# Shaping a nanobody interface against a BrnT family toxin

The target, a BrnT family toxin from Pseudomonadota: MLIDFDPAKDRVNQAKHGISLAAAESFEWDCAVIDPDTRFEYAEERFQGLGLIGNRVHMVVFTVRGDSIRIISLRKANKREEKRYADQT

The starting nanobody (VHH): DVQLVESGGGLVQAGGSLRLSCAASGFNIGDYDMYWGRQAPGKGREWVSGINRYTDNAMYASSVKGRFTISRDNAKNTLYLQMNNLKPEDTALYYCAKLDVRGRARVYWGQGTQVTVSS

In silico complex, binder last:
């Protein structure tokens, strides 16, 4: 899986969540629960993914550009999201 | 060859209903998450609804929740959007999409079907 991200977004993500967007290289995309991101109008269509990095469920917001994934934000899932992931997989 | 072909759009009075169809070929829709999006004149694209491949759980934008219903018929390889109580602000080009994240990431788009809601 090819991923990229904006370095400025990576700095924001590290400040807010303590996690580099580069950690998305270890995200288990094949088993992820992926839904449309319907929260706001965006410059491009975004998705929300719940999936594993290691043994912890994470939430990733991303877009698809060509054949790569552009990571917008990444954080550990909260308890409700963990239950949603477990119920759907 | 992945193809997505939308149909069922048209002109409808406010308060009316339409059912959109998205006929898929080249893959089985039951194996993928599927989505409906729209683009209104002079506005950006937005997601309207999605249906999860694991449990057929549906997600909806707040602007359409309670009025629109996403569904699919795997035997016909077709995705649907039932749109009820249509409003002029629902006027848009509606398109279906498939996301593939196995191997190389790719989004496949249909050409879209126009929905116009008159007051």
């Amino acid at each position: 899986m090819l991923i990229d991200f904006d370095p400025a977004k990576d700095r924001v993500n590290q400040a807010k969540h303590g996690i580099s967007l580069a950690a998305a290289e270890s995200f288990e995309w094949d088993c992820a629960v992926i839904d449309p991101d319907t929260r706001f109008e965006y410059a491009e269509e975004r998705f929300q993914g719940l999936g594993l990095i290691g043994n912890r469920v994470h939430m990733v917001v991303f877009t698809v550009r060509g054949d790569s994934i552009r990571i917008i934000s990444l954080r550990k899932a909260n308890k409700r999201e963990e239950k949603r992931y477990a119920d759907q997989t | 060859d992945v193809q997505l072909v939308e149909s069922g759009g048209g002109l409808v009075q406010a308060g009316g209903s339409l059912r959109l169809s998205c006929a898929a070929s080249g893959f089985n829709i039951g194996d993928y998450d599927m989505y409906w999006g729209r683009q209104a004149p002079g506005k950006g694209r937005e997601w309207v609804s999605g249906i999860n491949r694991y449990t057929d759980n549906a997600m909806y934008a707040s602007s359409v929740k309670g009025r629109f219903t996403i569904s699919r018929d795997n035997a016909k390889n077709t995705l649907y959007l039932q749109m009820n109580n249509l409003k002029p602000e629902d006027t848009a080009l509606y398109y279906c999409a498939k996301l593939d994240v196995r191997g190389r990431a790719r989004v496949y788009w249909g050409q879209g079907t126009q929905v116009t809601v008159s007051s």

The site centres on target strands that display Val33, Ile34, Pro36, Phe47, Phe62, Val64 and Ile69. Bordering this hydrophobic patch are the target's acidic Asp35, Glu45 and Asp67 and its helical Gln88. Numbering runs sequentially along each chain, not by an antibody scheme, and every replacement is in the nanobody.

All outcomes here are computed from predicted structures, and nothing is measured. Each mutant is built from and compared with the current lead, initially the starting nanobody.

## The CDR loops around the hydrophobic patch

What does Arg106Lys do in CDR3?

Result: The predicted effect is neutral, so the lead stays. Arginine only grazes target Val64 and Gly66, and lysine keeps both the positive charge and a light touch on Val64.

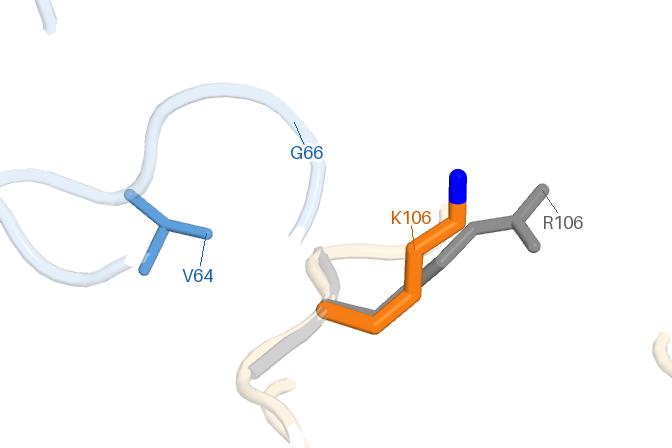
Arg106Lys beside target Val64 and Gly66, with the old side chain gray, the new one orange and target residues blue. Dashes in these pictures mark polar contacts in a single prediction; a bond that most other predictions lack is treated as absent in the text.

How do Tyr35Asn in CDR1 and Met59Glu in CDR2 fare together?

Result: The predicted effect is strongly negative. Tyr35 hydrogen-bonds to the target's Ile34 backbone and lies against its Asp35, Pro36 and Phe47, while Met59 also meets target Asp35. The mutant cannot be placed reliably, perhaps because it loses a ring and brings two acids together.

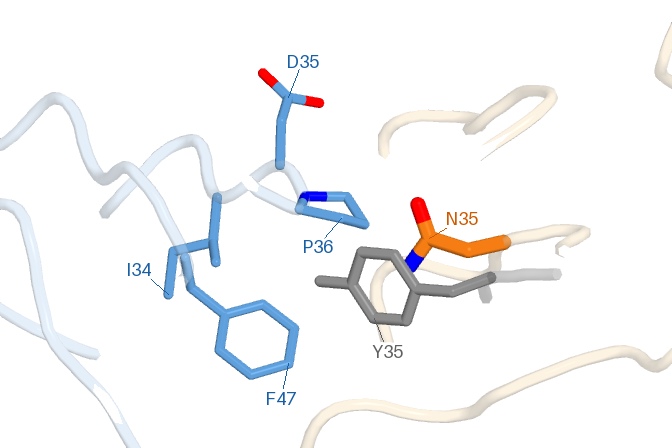
Tyr35Asn with target Ile34, Asp35, Pro36 and Phe47.

What about Tyr54Ile in CDR2?

Result: The prediction is essentially unchanged, and tyrosine stays. Contact with target Val33 gives way to a glancing touch on target Gln88, and nanobody Glu46 now sits near the like-charged target Glu41. The ring appears dispensable here.

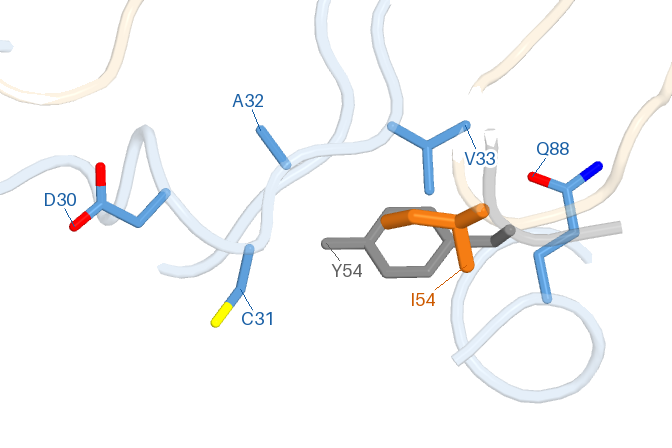
Tyr54Ile near target Val33 and Gln88.

What if Tyr54Val accompanies Ala105Gln in CDR3?

Result: The pair has a large negative predicted effect. Tyr54 meets target Val33 and Ala105 nestles against target Val64 and Ile69, but the mutant has no dependable binding geometry. Since position 54 tolerates isoleucine, the long, polar glutamine is the likelier cause.

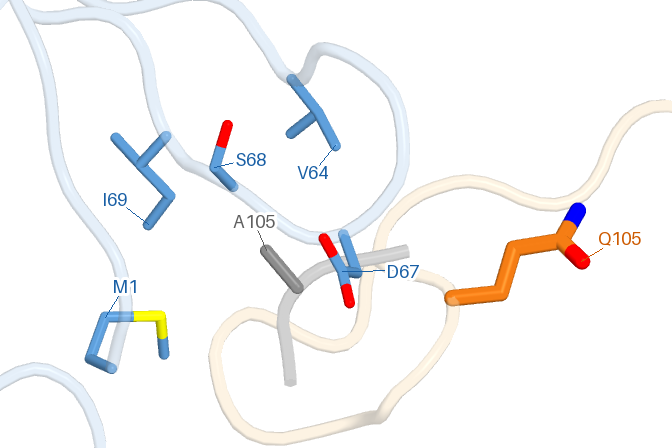
Ala105Gln overlaid on the lead's pose, near target Val64, Asp67 and Ile69.

What follows from Thr55Ser in CDR2 with Gly103Glu in CDR3?

Result: The predicted effect is positive, and this mutant becomes the current lead. Serine touches target Gln88 more lightly than threonine does, and Glu103 finds no steady partner where glycine skims target Met1. Nearby, Asn52 gains a hydrogen bond to target Asp35, and Tyr54 one to the target's Cys31 backbone, although CDR3 loses some packing. The benefit may be indirect and cannot be assigned to either replacement.

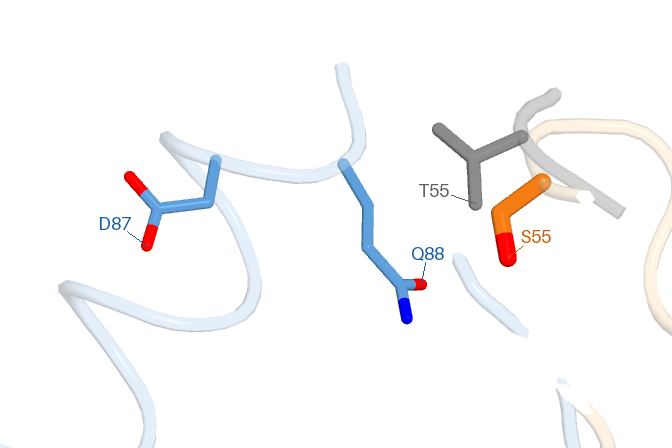
Thr55Ser beside target Asp87 and Gln88.

How does CDR3 respond to Arg106Gly?

Result: The effect is predicted to be negative. Both residues merely brush target Val64, so local contacts explain little, though Tyr54 loses target Gln88 and Thr89. Given the neutral lysine mutant, lost charge or added loop flexibility may be responsible.

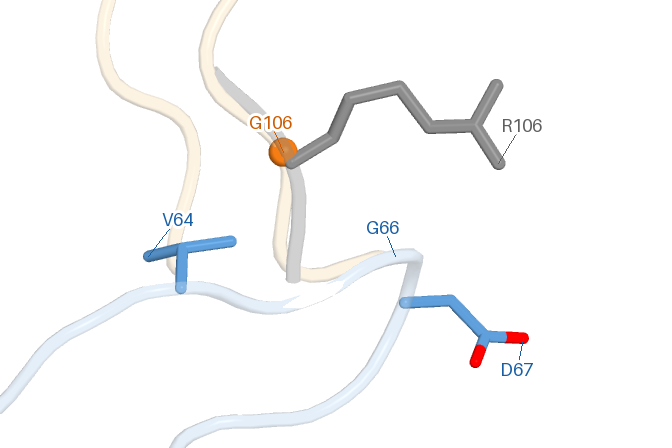
Arg106Gly with target Val64, Gly66 and Asp67.

## The strand face and its CDR2 border

What happens with Tyr54Ala and, in CDR3, Leu99Gly?

Result: A strongly negative effect is predicted. In the lead, Tyr54 reaches target Cys31, Val33, Gln88 and Thr89, and Leu99 covers target Ile34 and Phe47. Trimming both removes much nonpolar surface, which probably explains why no reliable complex emerges.

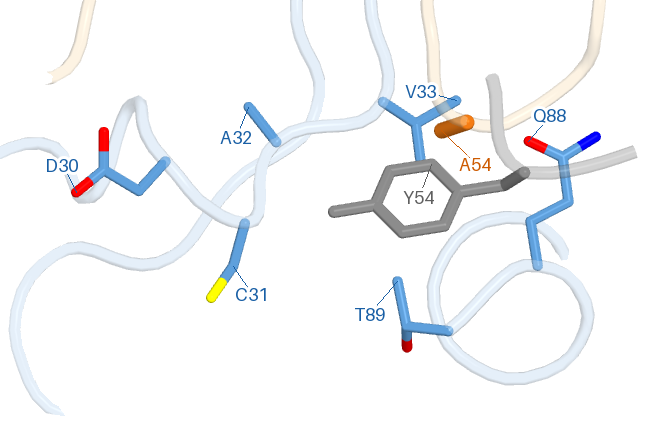
Tyr54Ala among target Cys31, Val33, Gln88 and Thr89.

How does Tyr35Arg with Ser55Asp compare?

Result: Its predicted effect is strongly negative. Tyr35 rests on target Asp35, Pro36 and Phe47, whereas Ser55 hardly reaches target Gln88. The mutant's placement is uncertain, but a flexible, charged arginine is plausibly a poor substitute for the ring.

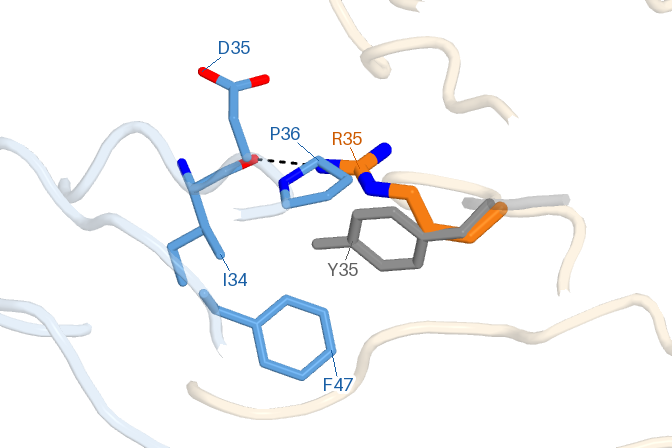
Tyr35Arg facing target Asp35, Pro36 and Phe47.

What comes of Tyr35Phe with Val107Leu in CDR3?

Result: The predicted effect is positive, and both replacements enter the lead. Each keeps its partners: target Asp35, Pro36 and Phe47 for Phe35, and target Phe47 and Val64 for Leu107. Dropping a hydroxyl and lengthening an aliphatic side chain may suit this hydrophobic surface, though neither change is tested alone.

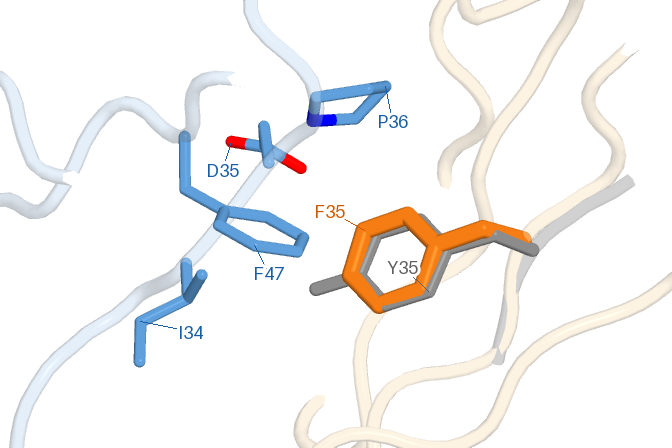
Tyr35Phe against target Asp35, Pro36 and Phe47.

What do Asn52Gln in CDR2 and Ala105Val change?

Result: The predicted effect is about neutral, and neither is kept. Gln52 retains a hydrogen bond to target Gln88 but loses the one to target Asp35. Val105 adds target Met1 and Asp67 to alanine's partners. Val101 also gains packing while Tyr54 loses some, so the changes may cancel.

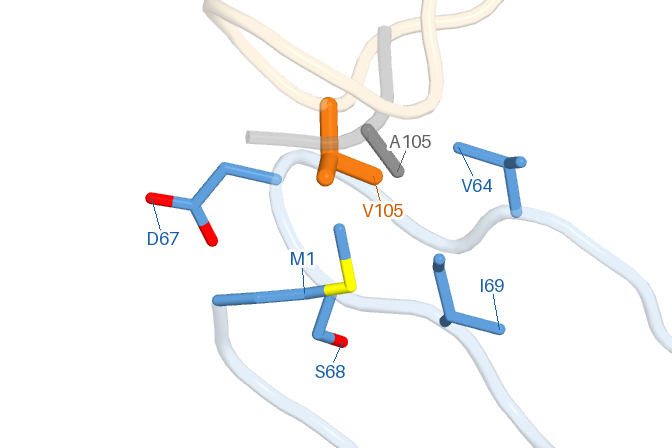
Ala105Val among target Met1, Val64, Asp67, Ser68 and Ile69.

What about Asn52Trp with Met59Arg?

Result: Together they have a large negative predicted effect. Trp52 leans on target Val33 and Gln88 but forfeits asparagine's hydrogen bonds. Arg59 trades methionine's contact with target Pro36 for a salt bridge to target Asp35 and a hydrogen bond to the target's Ile34 backbone. Tyr54 loses packing too. The added bulk may cost more than the new bonds return.

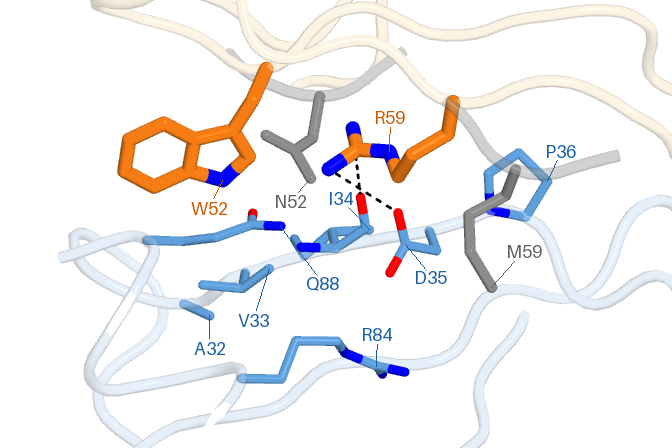
Asn52Trp and Met59Arg with target Val33, Ile34, Asp35 and Gln88.

## CDR3 and the surface around target Phe47

How does the lead take Phe35Tyr with Arg104Val in CDR3?

Result: The predicted effect is negative. Tyr35 keeps target Pro36 and Phe47 but loses target Asp35. Val104 still touches target Asp67, yet cannot form arginine's salt bridge with it. Either loss could matter.

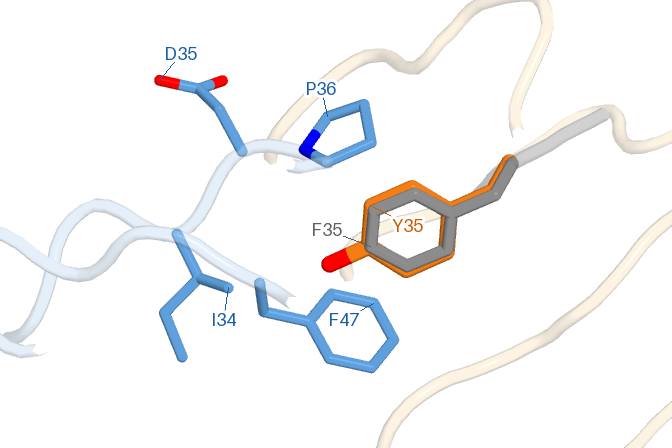
Phe35Tyr near target Asp35, Pro36 and Phe47.

What if Leu99Ile is paired with Arg104Ala?

Result: A negative effect is predicted. Ile99 keeps target Phe47 and Phe62 but exchanges target Ile34 for Val64, suggesting that branching alters the fit. Ala104 gives up the salt bridge to target Asp67, and Asn52 loses its hydrogen bond to target Asp35.

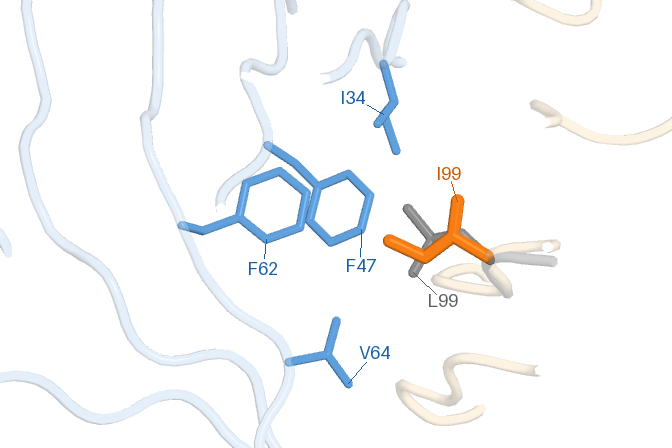
Leu99Ile among target Ile34, Phe47, Phe62 and Val64.

How do Ser55Arg and Leu99Ala fare?

Result: Their predicted effect is strongly negative. No trustworthy arrangement is found for the mutant. Alanine is probably too short to span target Ile34, Phe47 and Phe62 as leucine does, and arginine may crowd the spot where serine skims target Gln88.

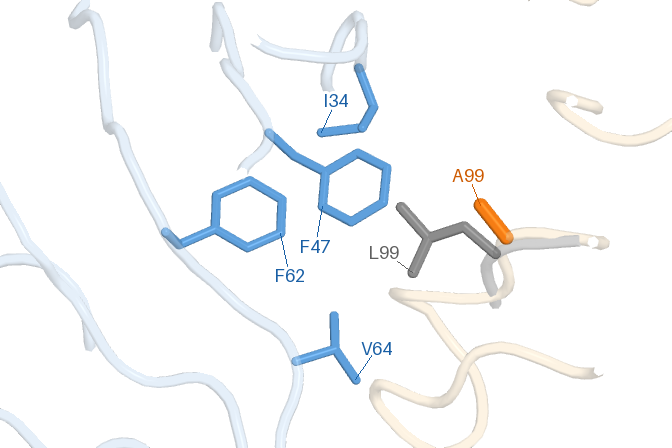
Leu99Ala with target Ile34, Phe47 and Phe62.

## The CDR2 rim and CDR1

What does Tyr54Ile do in the current lead?

Result: The predicted effect is positive, and Ile54 is carried forward. Tyrosine's hydrogen bonds to the target backbone at Asp30 and Cys31 disappear, as does its contact with target Gln88, but isoleucine still meets target Cys31, Val33 and Thr89. Ser55 now hydrogen-bonds to target Gln88, Asn57 settles against that residue, and Arg53 bonds to the target's Trp29 backbone. The same replacement is neutral in the starting nanobody, so its value appears to depend on context, possibly on Ser55.

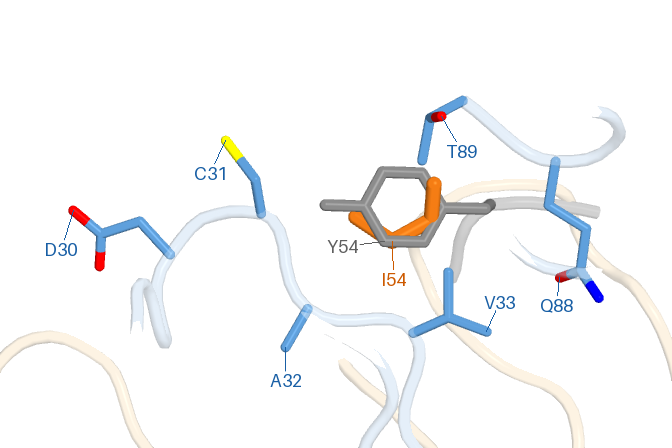
Tyr54Ile beside target Cys31, Val33, Gln88 and Thr89.

What follows from Phe35Tyr with Met59Ala?

Result: This pair has a negative predicted effect. Either ring meets target Pro36 and Phe47, and alanine, like methionine, touches target Asp35 and Pro36. These unchanged partners do not explain the decline.

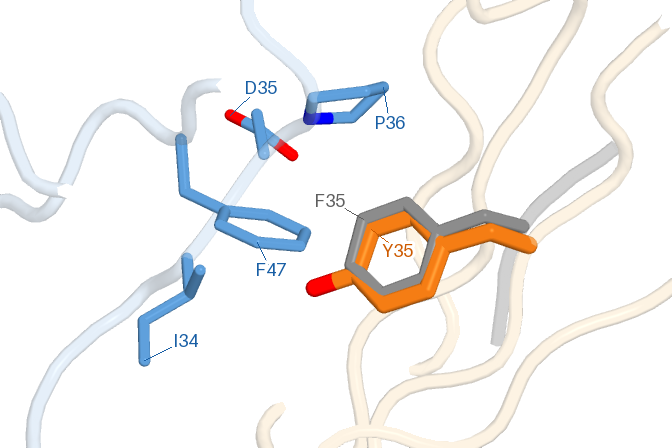
Phe35Tyr beside target Pro36 and Phe47.

What happens with Phe35Thr and Leu99Met?

Result: The effect is predicted to be strongly negative. Phe35 and Leu99 both press against target Phe47, and with both replaced the nanobody has no convincing position. A small polar residue and a more flexible chain may cover that surface poorly.

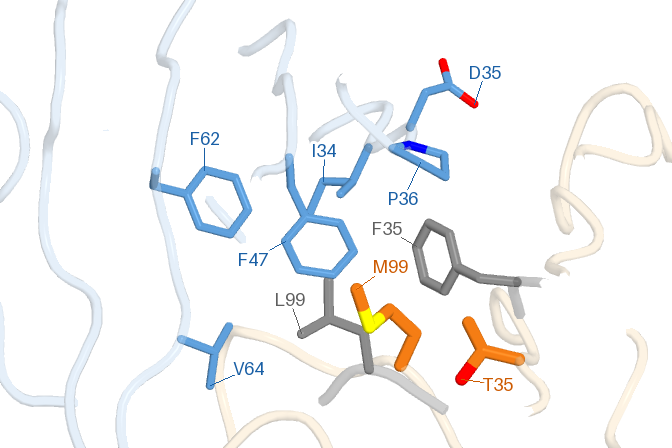
Phe35Thr and Leu99Met with target Ile34, Pro36, Phe47 and Phe62.

How does Phe35Tyr combine with Arg53Lys in CDR2?

Result: The predicted effect is large and negative. Tyr35 keeps phenylalanine's partners, but Lys53 only grazes target Asp30 and Ala32, where arginine hydrogen-bonds to the target backbone at Trp29 and Asp30. Asn52 and Ser55 lose their bonds to target Gln88, and Ile54 leaves target Val33. Arginine may anchor the whole loop, although tyrosine could share the blame.

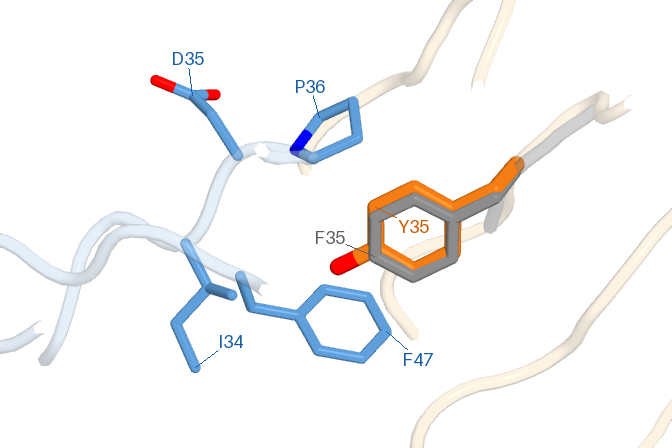
Phe35Tyr with target Ile34, Asp35, Pro36 and Phe47.

## The whole interface

The best design overall carries Tyr35Phe, Tyr54Ile, Thr55Ser, Gly103Glu and Val107Leu. It ranks far above the start, with a confidently predicted interface.

Its sequence: DVQLVESGGGLVQAGGSLRLSCAASGFNIGDYDMFWGRQAPGKGREWVSGINRISDNAMYASSVKGRFTISRDNAKNTLYLQMNNLKPEDTALYYCAKLDVRERARLYWGQGTQVTVSS

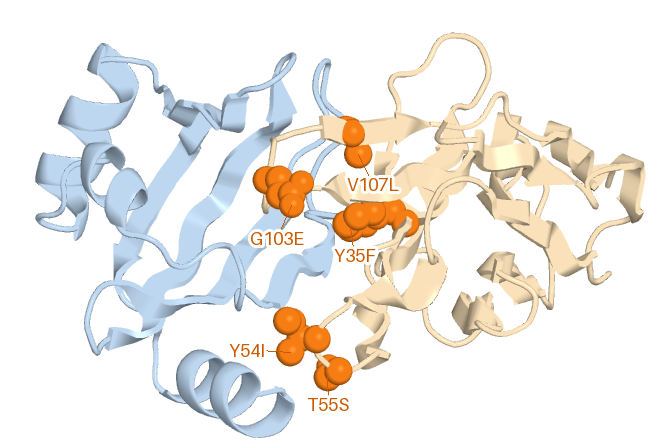
The final complex, with the target pale blue, the nanobody pale orange and side chains that differ from the start as orange spheres.

The predictions favor hydrophobic cover around target Phe47, supplied by nanobody Phe35, Trp47, Leu99 and Leu107, with Met59, Val101 and a small nonpolar residue at 105 alongside. In CDR2 they favor Arg53 against the target backbone, isoleucine at 54, and compact polar residues at 52 and 55 for target Gln88. At the edges, nanobody Arg45 and Arg106 pair with target Glu45 and Asp67.

The predictions disfavor glycine at nanobody position 106. On the less certain evidence of paired replacements, they also argue against losing the ring or restoring the hydroxyl at 35, replacing Leu99, Met59, Arg53 or Arg104, and introducing tryptophan at 52, a charge at 55 or glutamine at 105.